A glutamate near the N-terminus of the target, cell division protein ZapA from Euryarchaeota, puts a negative charge right beside a helical patch of methionines and aromatic rings. The binder is an antibody Fv that spans both features.

Target sequence: MILTEFEKMVYDGLMKCENLEDCKTIVKESINMLNEFKDDENSKPYYLMTLSNLSTMLQMMSHSLSVEQFKEELNKVVEF

Starting Fv: VH: QITLKESGPTLVKPTQTLTLTCTVSGFSLSKYSVHWIRQPPGKALEWLGVIYMLGDIDYNAAFMSRLTITKDNSKNQVVLTMNNMDPVDTATYYCARGHIFNYYFDYWGQGTLVTVSS VL: DIQMTQSPSSLSASVGDRVTITCKASQDINNVLAWYQQKPGKAPKLLIYDATKLQTGVPDRFSGSGYGTDFTFTISSLQPEDIATYFCQQGYSLPLTFGQGTKLEIK

Folding the sequences together gives this model.
Amino acid sequence: MILTEFEKMVYDGLMKCENLEDCKTIVKESINMLNEFKDDENSKPYYLMTLSNLSTMLQMMSHSLSVEQFKEELNKVVEF
Amino acid sequence: QITLKESGPTLVKPTQTLTLTCTVSGFSLSKYSVHWIRQPPGKALEWLGVIYMLGDIDYNAAFMSRLTITKDNSKNQVVLTMNNMDPVDTATYYCARGHIFNYYFDYWGQGTLVTVSS
Amino acid sequence: DIQMTQSPSSLSASVGDRVTITCKASQDINNVLAWYQQKPGKAPKLLIYDATKLQTGVPDRFSGSGYGTDFTFTISSLQPEDIATYFCQQGYSLPLTFGQGTKLEIK
Repeated sequence: MILTEFEKMVYDGLMKCENLEDCKTIVKESINMLNEFKDDENSKPYYLMTLSNLSTMLQMMSHSLSVEQFKEELNKVVEF
Repeated sequence: QITLKESGPTLVKPTQTLTLTCTVSGFSLSKYSVHWIRQPPGKALEWLGVIYMLGDIDYNAAFMSRLTITKDNSKNQVVLTMNNMDPVDTATYYCARGHIFNYYFDYWGQGTLVTVSS
Repeated sequence: DIQMTQSPSSLSASVGDRVTITCKASQDINNVLAWYQQKPGKAPKLLIYDATKLQTGVPDRFSGSGYGTDFTFTISSLQPEDIATYFCQQGYSLPLTFGQGTKLEIK
């Protein structure tokens, strides 16, 4: 189960991707949306944790040969 | 200054389709999710579904064959459509804003009672 | 689906009393639990999220504790304006689910 609502939204979008470039676009757009909250003191722990998780997804994509490989590796990590 | 308000019919006949509109103010639908929740008289709240910031949707599986949630960011509106209404669907229907990044609701509409009867 | 069992269903207490309400999840939900206050004819108001964190603007007489399956909501010194129904809600997995509520009255 995805731990936060924002991360579940990103995950659902990633599972619909047909190629790595579309996946990269989704994560980058999500980081841009997340940055709208960077100065909100009440959301700061969620902001930092979520940003770290999204950055890790970009890193995983850079090491993946295909969108299918990326999705497989992601599902090993996010189920926890 | 953040508000959500449900509008639509208060009386629906069995088998008809319910359409409710949630009009939001004080925040952008491109930055926050909106959920639909209902409360049958004297019973616990029931979560119906969510439309996310980017337009993806999750439905409660118990209702998903009858539910459609859509939105128009430029109109500040989220629309719930529920087909084949039955008297057991009589409830107060709420829209609510997702809390920060999590599945909690920091702002709720006032709710609208929808009665399903002949 | 995760079932939320809330107790007691109703509660009568005096101003100044310590009030405790419990919520039990049918499976482990970590700390992903919220508490709401709902006054008659009004929408619910978020009081506590992530089991223990106070929402902005909520008085510190309200508190929450718990992790896993057993959660507690406490009002340290009951005030007259605290008359309401209180709900727990899990945010751990879909579908999101709520406790049946505890109706709190001042005696």

All structures and binding effects here are computed predictions, not experimental measurements. Residues are numbered sequentially along each chain, not by an antibody scheme.

In the starting model, heavy-chain S33 and H35 hydrogen-bond to that glutamate, target E5. Each design is made from the current lead, initially this Fv, and compared with it. Substitutions carry forward only when a design takes the lead.

The first design is heavy-chain V50Y/D58Y/G98A. V50 has no stable target contact, G98 grazes target E5, and D58 in CDR-H2 forms a salt bridge with target K8 while lying near the like-charged D12. The calculation disfavors the design. Its placement is uncertain, but losing the salt bridge or crowding the interface with tyrosines could be responsible.

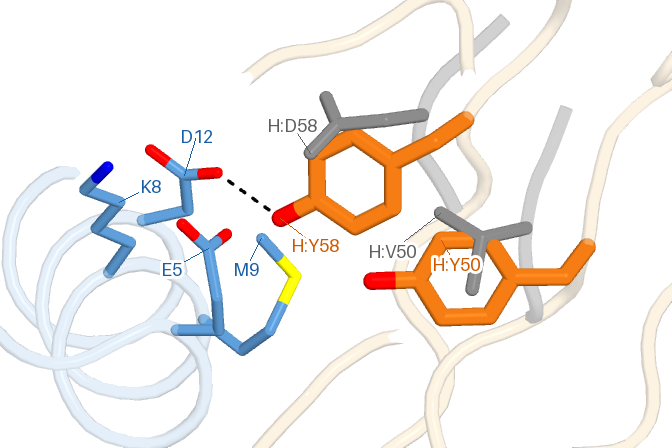
Heavy-chain D58Y/V50Y with target E5, K8, M9 and D12, showing old side chains in gray, new ones in orange and target residues in blue. These views use one predicted model apiece and draw its polar contacts as dashes; some don't hold up in repeat predictions, and the text doesn't count them.

Heavy-chain F101L comes with light-chain Y92W/L94I. F101 in CDR-H3 nestles among target F6, L34, F37, Y46 and Y47, while the light-chain residues brush target I2 and K8, respectively. This design comes out behind in the prediction. No reliable pose emerges; leucine may be a poor stand-in for a flat ring among aromatic neighbors.

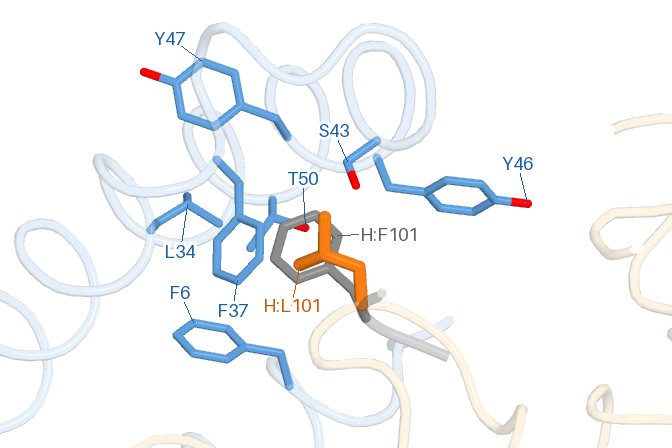
Heavy-chain F101L among target F6, L34, F37, Y46 and Y47.

Heavy-chain M53P/I100V replaces a CDR-H2 methionine lying against target F6, M9 and M33, and a CDR-H3 isoleucine touching target S43. The pair is favored by the calculation and becomes the current lead. P53 keeps target M9 and M33, V100 meets target F37, and heavy-chain D56 settles against target D12 and K16. Compact side chains and a stiffer CDR-H2 may seat the loops better, though neither substitution is tested alone.

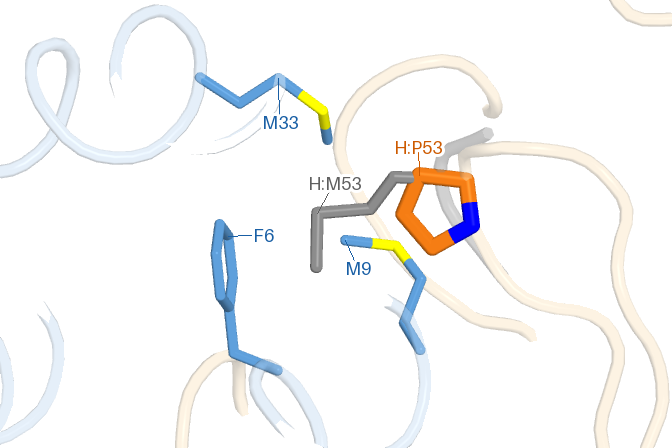
Heavy-chain M53P beside target F6, M9 and M33.

Heavy-chain F101K, with light-chain L94I, replaces the ring in the aromatic patch, which now also reaches target S43 and T50, and the leucine skimming target K8. The design falls far behind in the prediction. It has no dependable placement, plausibly because burying lysine's charge among nonpolar groups is costly.

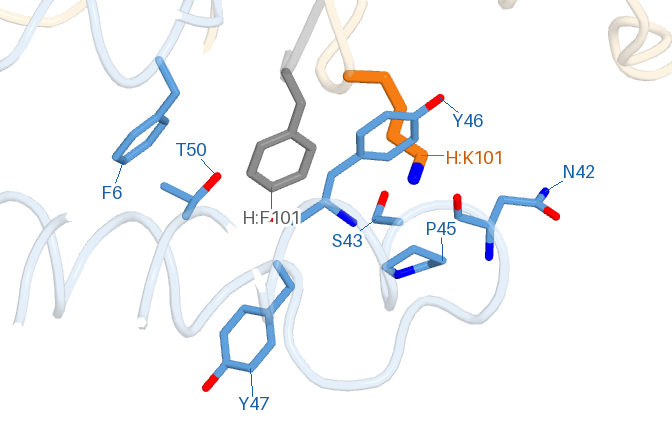
Heavy-chain F101K, overlaid on the earlier pose, near target F6, S43, Y46 and Y47.

Next, heavy-chain L54Q joins light-chain D50K/Y92F. L54 covers target M9 and M33, D50 in CDR-L2 hydrogen-bonds to target Y46, and Y92 rests on target I2. The calculation strongly disfavors the combination and leaves its contacts unresolved. A polar amide may suit the methionines poorly, and lysine cannot accept a hydrogen bond as aspartate does.

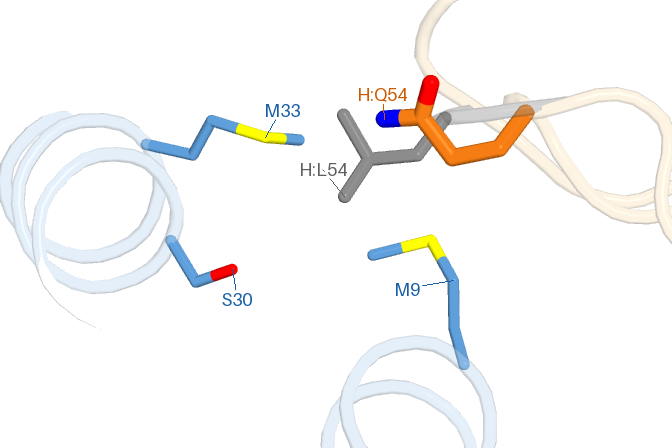
Heavy-chain L54Q with target M9, S30 and M33.

Heavy-chain H35Y/F101R alters both a CDR-H1 hydrogen-bond partner of target E5 and the ring in the aromatic patch. It comes out far behind in the prediction, without a trustworthy pose. Tyrosine may be too long for the histidine's place, while arginine brings charge to a largely hydrophobic surface.

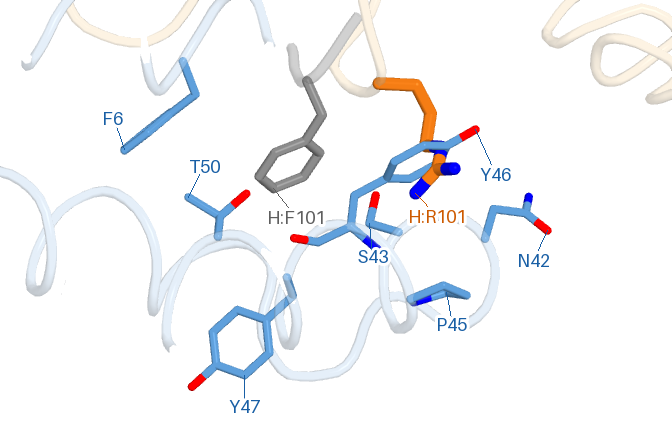
Heavy-chain F101R, overlaid on the earlier pose, near target F6, Y46, Y47 and T50.

Heavy-chain Y52F/F101V removes the hydroxyl from a tyrosine lying on target E5 and M9, and shortens the residue in the aromatic patch. The design is heavily disfavored by the calculation. Its geometry is uncertain, but valine probably cannot span the patch; the missing hydroxyl may also matter.

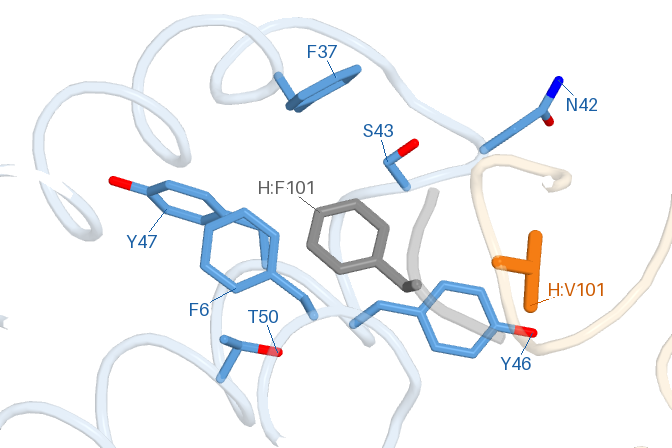
Heavy-chain F101V, overlaid on the earlier pose, with target F6, F37, Y46 and Y47.

In heavy-chain N102H/Y103F, the outgoing CDR-H3 asparagine touches and hydrogen-bonds to target Y46, and the tyrosine lies along target E5 and K8. The design comes out ahead in the prediction and takes the lead. H102 stays against target Y46, which now hydrogen-bonds to light-chain K53, and F103 adds target T4. Heavy-chain V100 gains packing and a backbone hydrogen bond with target F6, as F101 releases target E5 and F6. The benefit may come from this resettling of the whole loop.

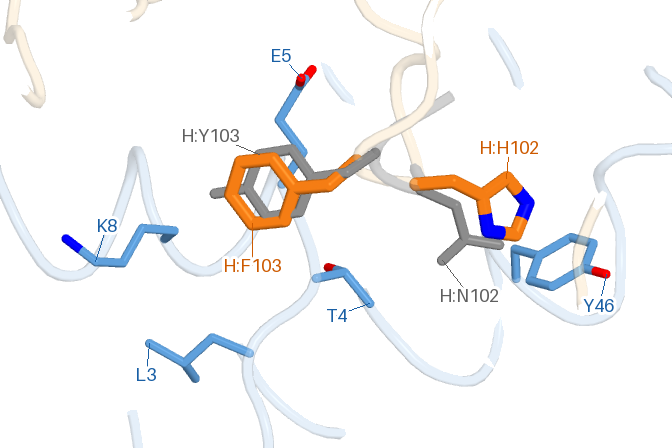
Heavy-chain N102H/Y103F with target T4, E5, K8 and Y46.

Heavy-chain D56N/H99E is combined with light-chain N31T/V32L. D56 lies against target D12, forms a salt bridge with target K16 and hydrogen-bonds to the backbone of target G13. H99 grazes target E5, and neither CDR-L1 residue has a lasting contact. The calculation favors the set, making it the current lead. N56 hydrogen-bonds to target D12 and L32 reaches target I2, while E99 and T31 add no contacts. Relief of charge repulsion and the new hydrophobic contact are both plausible causes.

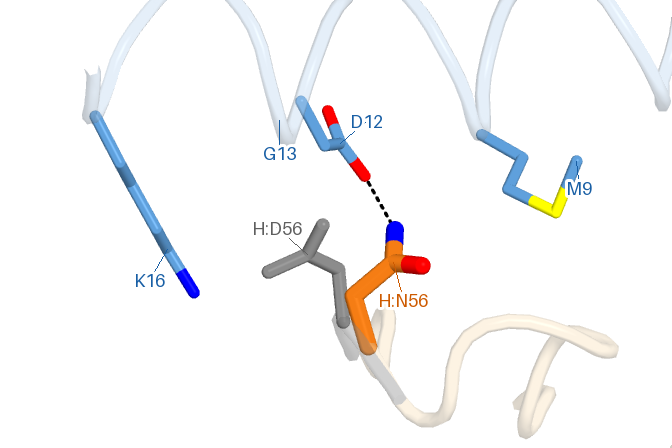
Heavy-chain D56N beside target M9, D12, G13 and K16.

Heavy-chain P53D and light-chain D50L replace the proline on target M9 and M33 and an aspartate bonded to target Y46. The prediction puts this design far behind, with no clear placement. Each substitution seems to mismatch its surroundings, setting a charge against methionines or a hydrocarbon against a hydroxyl.

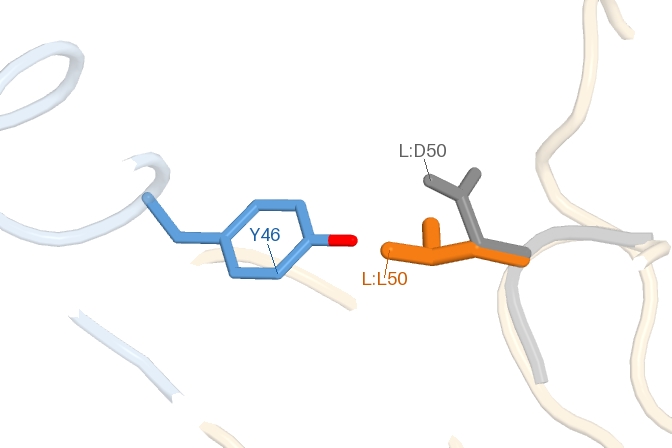
Light-chain D50L, overlaid on the earlier pose, beside target Y46.

Heavy-chain N56R and light-chain L32E change the residues contacting target D12 and I2, respectively. The pair is strongly disfavored by the calculation. Arginine might in principle pair with target D12, but no reliable structure supports that. Its bulk, the nearby target K16, or a glutamate facing nonpolar target I2 could each be costly.

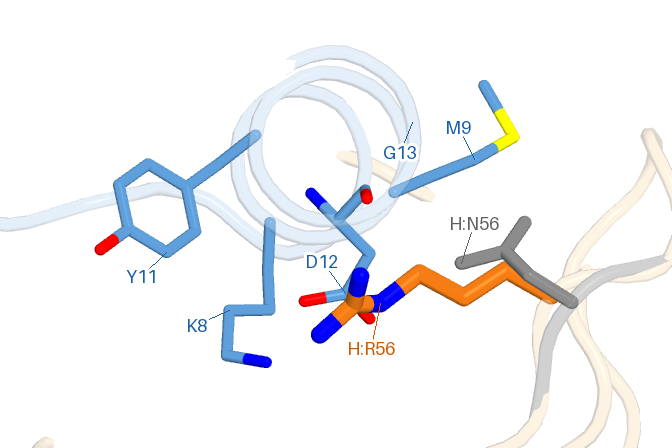
Heavy-chain N56R, overlaid on the earlier pose, near target K8, M9, D12 and G13.

Heavy-chain V100P/Y104V comes with light-chain L33V. Only V100 has steady contacts, lying against target F6 and F37 and bonding to the F6 backbone. The design comes out ahead in the prediction and becomes the current lead. P100 keeps those contacts and adds a backbone hydrogen bond with target E5, although light-chain K53 lets go of target Y46. Proline may hold its carbonyl in position to accept these bonds, but indirect effects of the other substitutions remain possible.

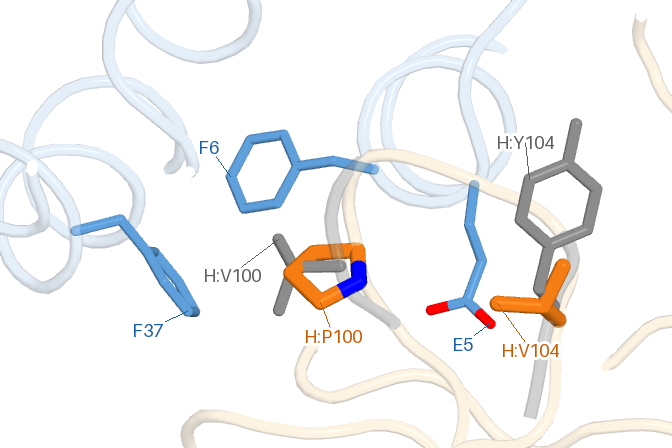
Heavy-chain V100P/Y104V with target E5, F6 and F37.

Heavy-chain P53I/F101W enlarges the residue on target M9 and M33 and the ring among target L34, F37, S43, Y46 and Y47. The calculation disfavors it. I53 adds target F6, W101 reaches target T50 and hydrogen-bonds to S43, and light-chain K53 regains target Y46. However, hydrogen bonds from heavy-chain N56 to target D12 and light-chain D50 to target Y46 disappear. The added bulk may shift the rest of the interface.

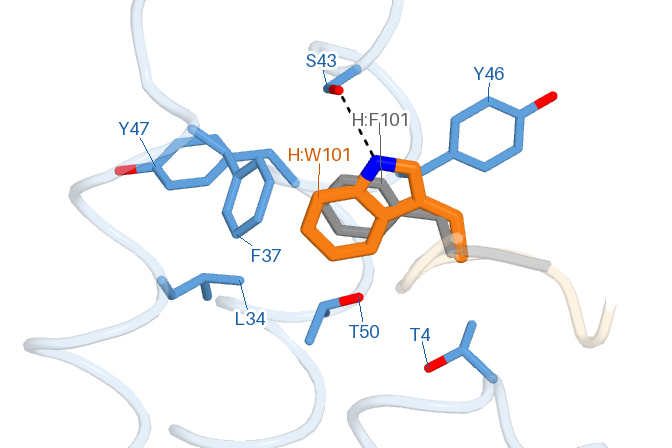
Heavy-chain F101W among target L34, F37, S43, Y46, Y47 and T50.

Heavy-chain Y52E/P100A accompanies light-chain S93V. Y52 rests on target E5 and M9, P100 engages target E5, F6 and F37, and S93 skims target F80. The design lands far behind in the prediction. E52 gains a salt bridge with target K8 but sits near the like-charged D12, A100 loses the backbone bond to target E5 and the packing against F6, and V93 stays marginal. Heavy-chain L54 also leaves target M33, and light-chain D50 loses target Y46. A new salt bridge apparently cannot offset lost packing and a looser loop.

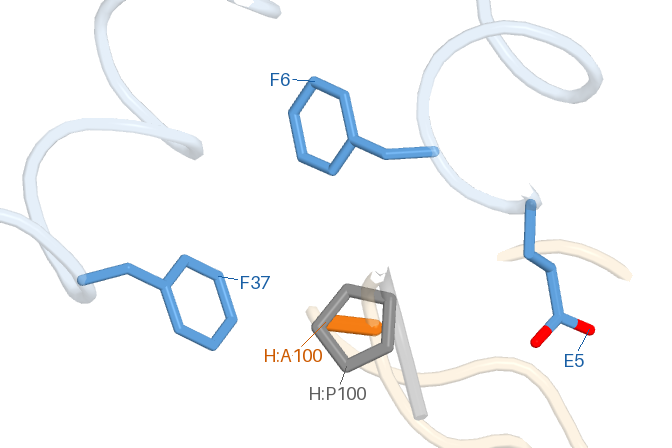
Heavy-chain P100A beside target E5, F6 and F37.

Heavy-chain S30H/N56S changes a serine at the fringe of target M33 and the asparagine hydrogen-bonded to target D12 and the M9 backbone. The prediction comes out about level, so the current lead stays. H30 remains peripheral, and S56 only brushes target M9, D12 and K16, suggesting that the asparagine's hydrogen bonds contribute little.

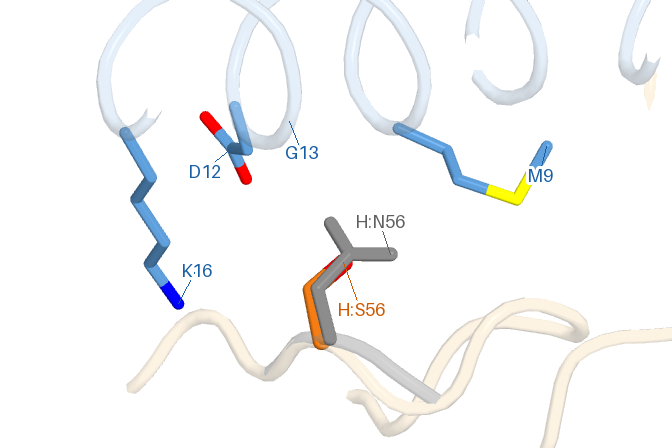
Heavy-chain N56S with target M9, D12, G13 and K16.

Heavy-chain K31Q/G98Q replaces a CDR-H1 lysine lying along target E36 and F37, and the glycine just touching target E5. The calculation disfavors it by a wide margin and gives no settled pose. Removing a positive charge near target E36 may hurt, and heavy-chain position 98 may lack room for a side chain.

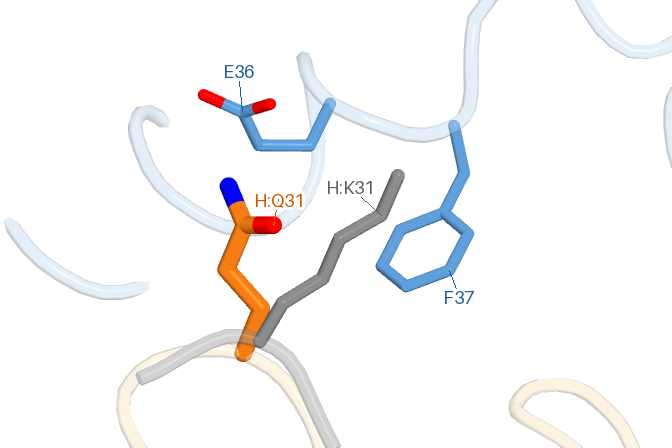
Heavy-chain K31Q, overlaid on the earlier pose, beside target E36 and F37.

The best design overall carries heavy-chain M53P/D56N/H99E/I100P/N102H/Y103F/Y104V and light-chain N31T/V32L/L33V. It comes out far ahead of the start in the prediction, with a confidently modelled interface.

Final Fv: VH: QITLKESGPTLVKPTQTLTLTCTVSGFSLSKYSVHWIRQPPGKALEWLGVIYPLGNIDYNAAFMSRLTITKDNSKNQVVLTMNNMDPVDTATYYCARGEPFHFVFDYWGQGTLVTVSS VL: DIQMTQSPSSLSASVGDRVTITCKASQDINTLVAWYQQKPGKAPKLLIYDATKLQTGVPDRFSGSGYGTDFTFTISSLQPEDIATYFCQQGYSLPLTFGQGTKLEIK

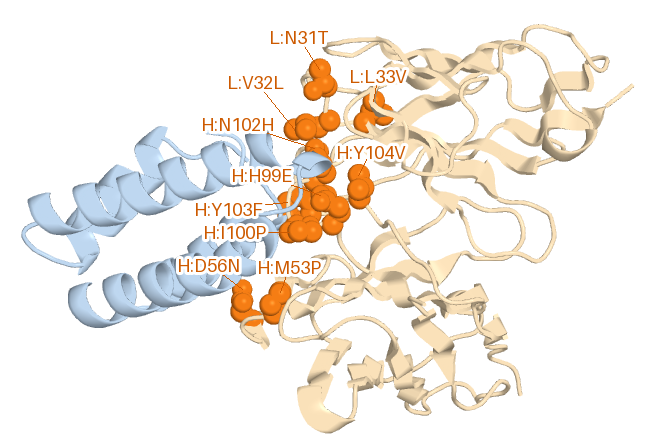
The final complex, with the target in pale blue, the binder in pale orange and side chains that differ from the start as orange spheres.

Against this target, the predictions favor a CDR-H3 with heavy-chain P100 meeting the backbone of target E5 and F6, F101 filling the aromatic patch, H102 on target Y46, and F103 along target T4, E5 and K8. They favor heavy-chain Y52, P53 and L54 as largely nonpolar cover for the target's methionines, a small neutral residue at heavy-chain 56, and hydrophobic light-chain L32 on target I2. The leading designs all keep heavy-chain S33 and H35 as polar partners for target E5, along with heavy-chain K31 and D58 and light-chain D50.

Because the substitutions come in groups, individual roles remain inferences. With that caution, the predictions argue against adding charge opposite the target's hydrophobic surfaces, enlarging heavy-chain G98, or exchanging heavy-chain F101 for an aliphatic, charged or bulkier side chain.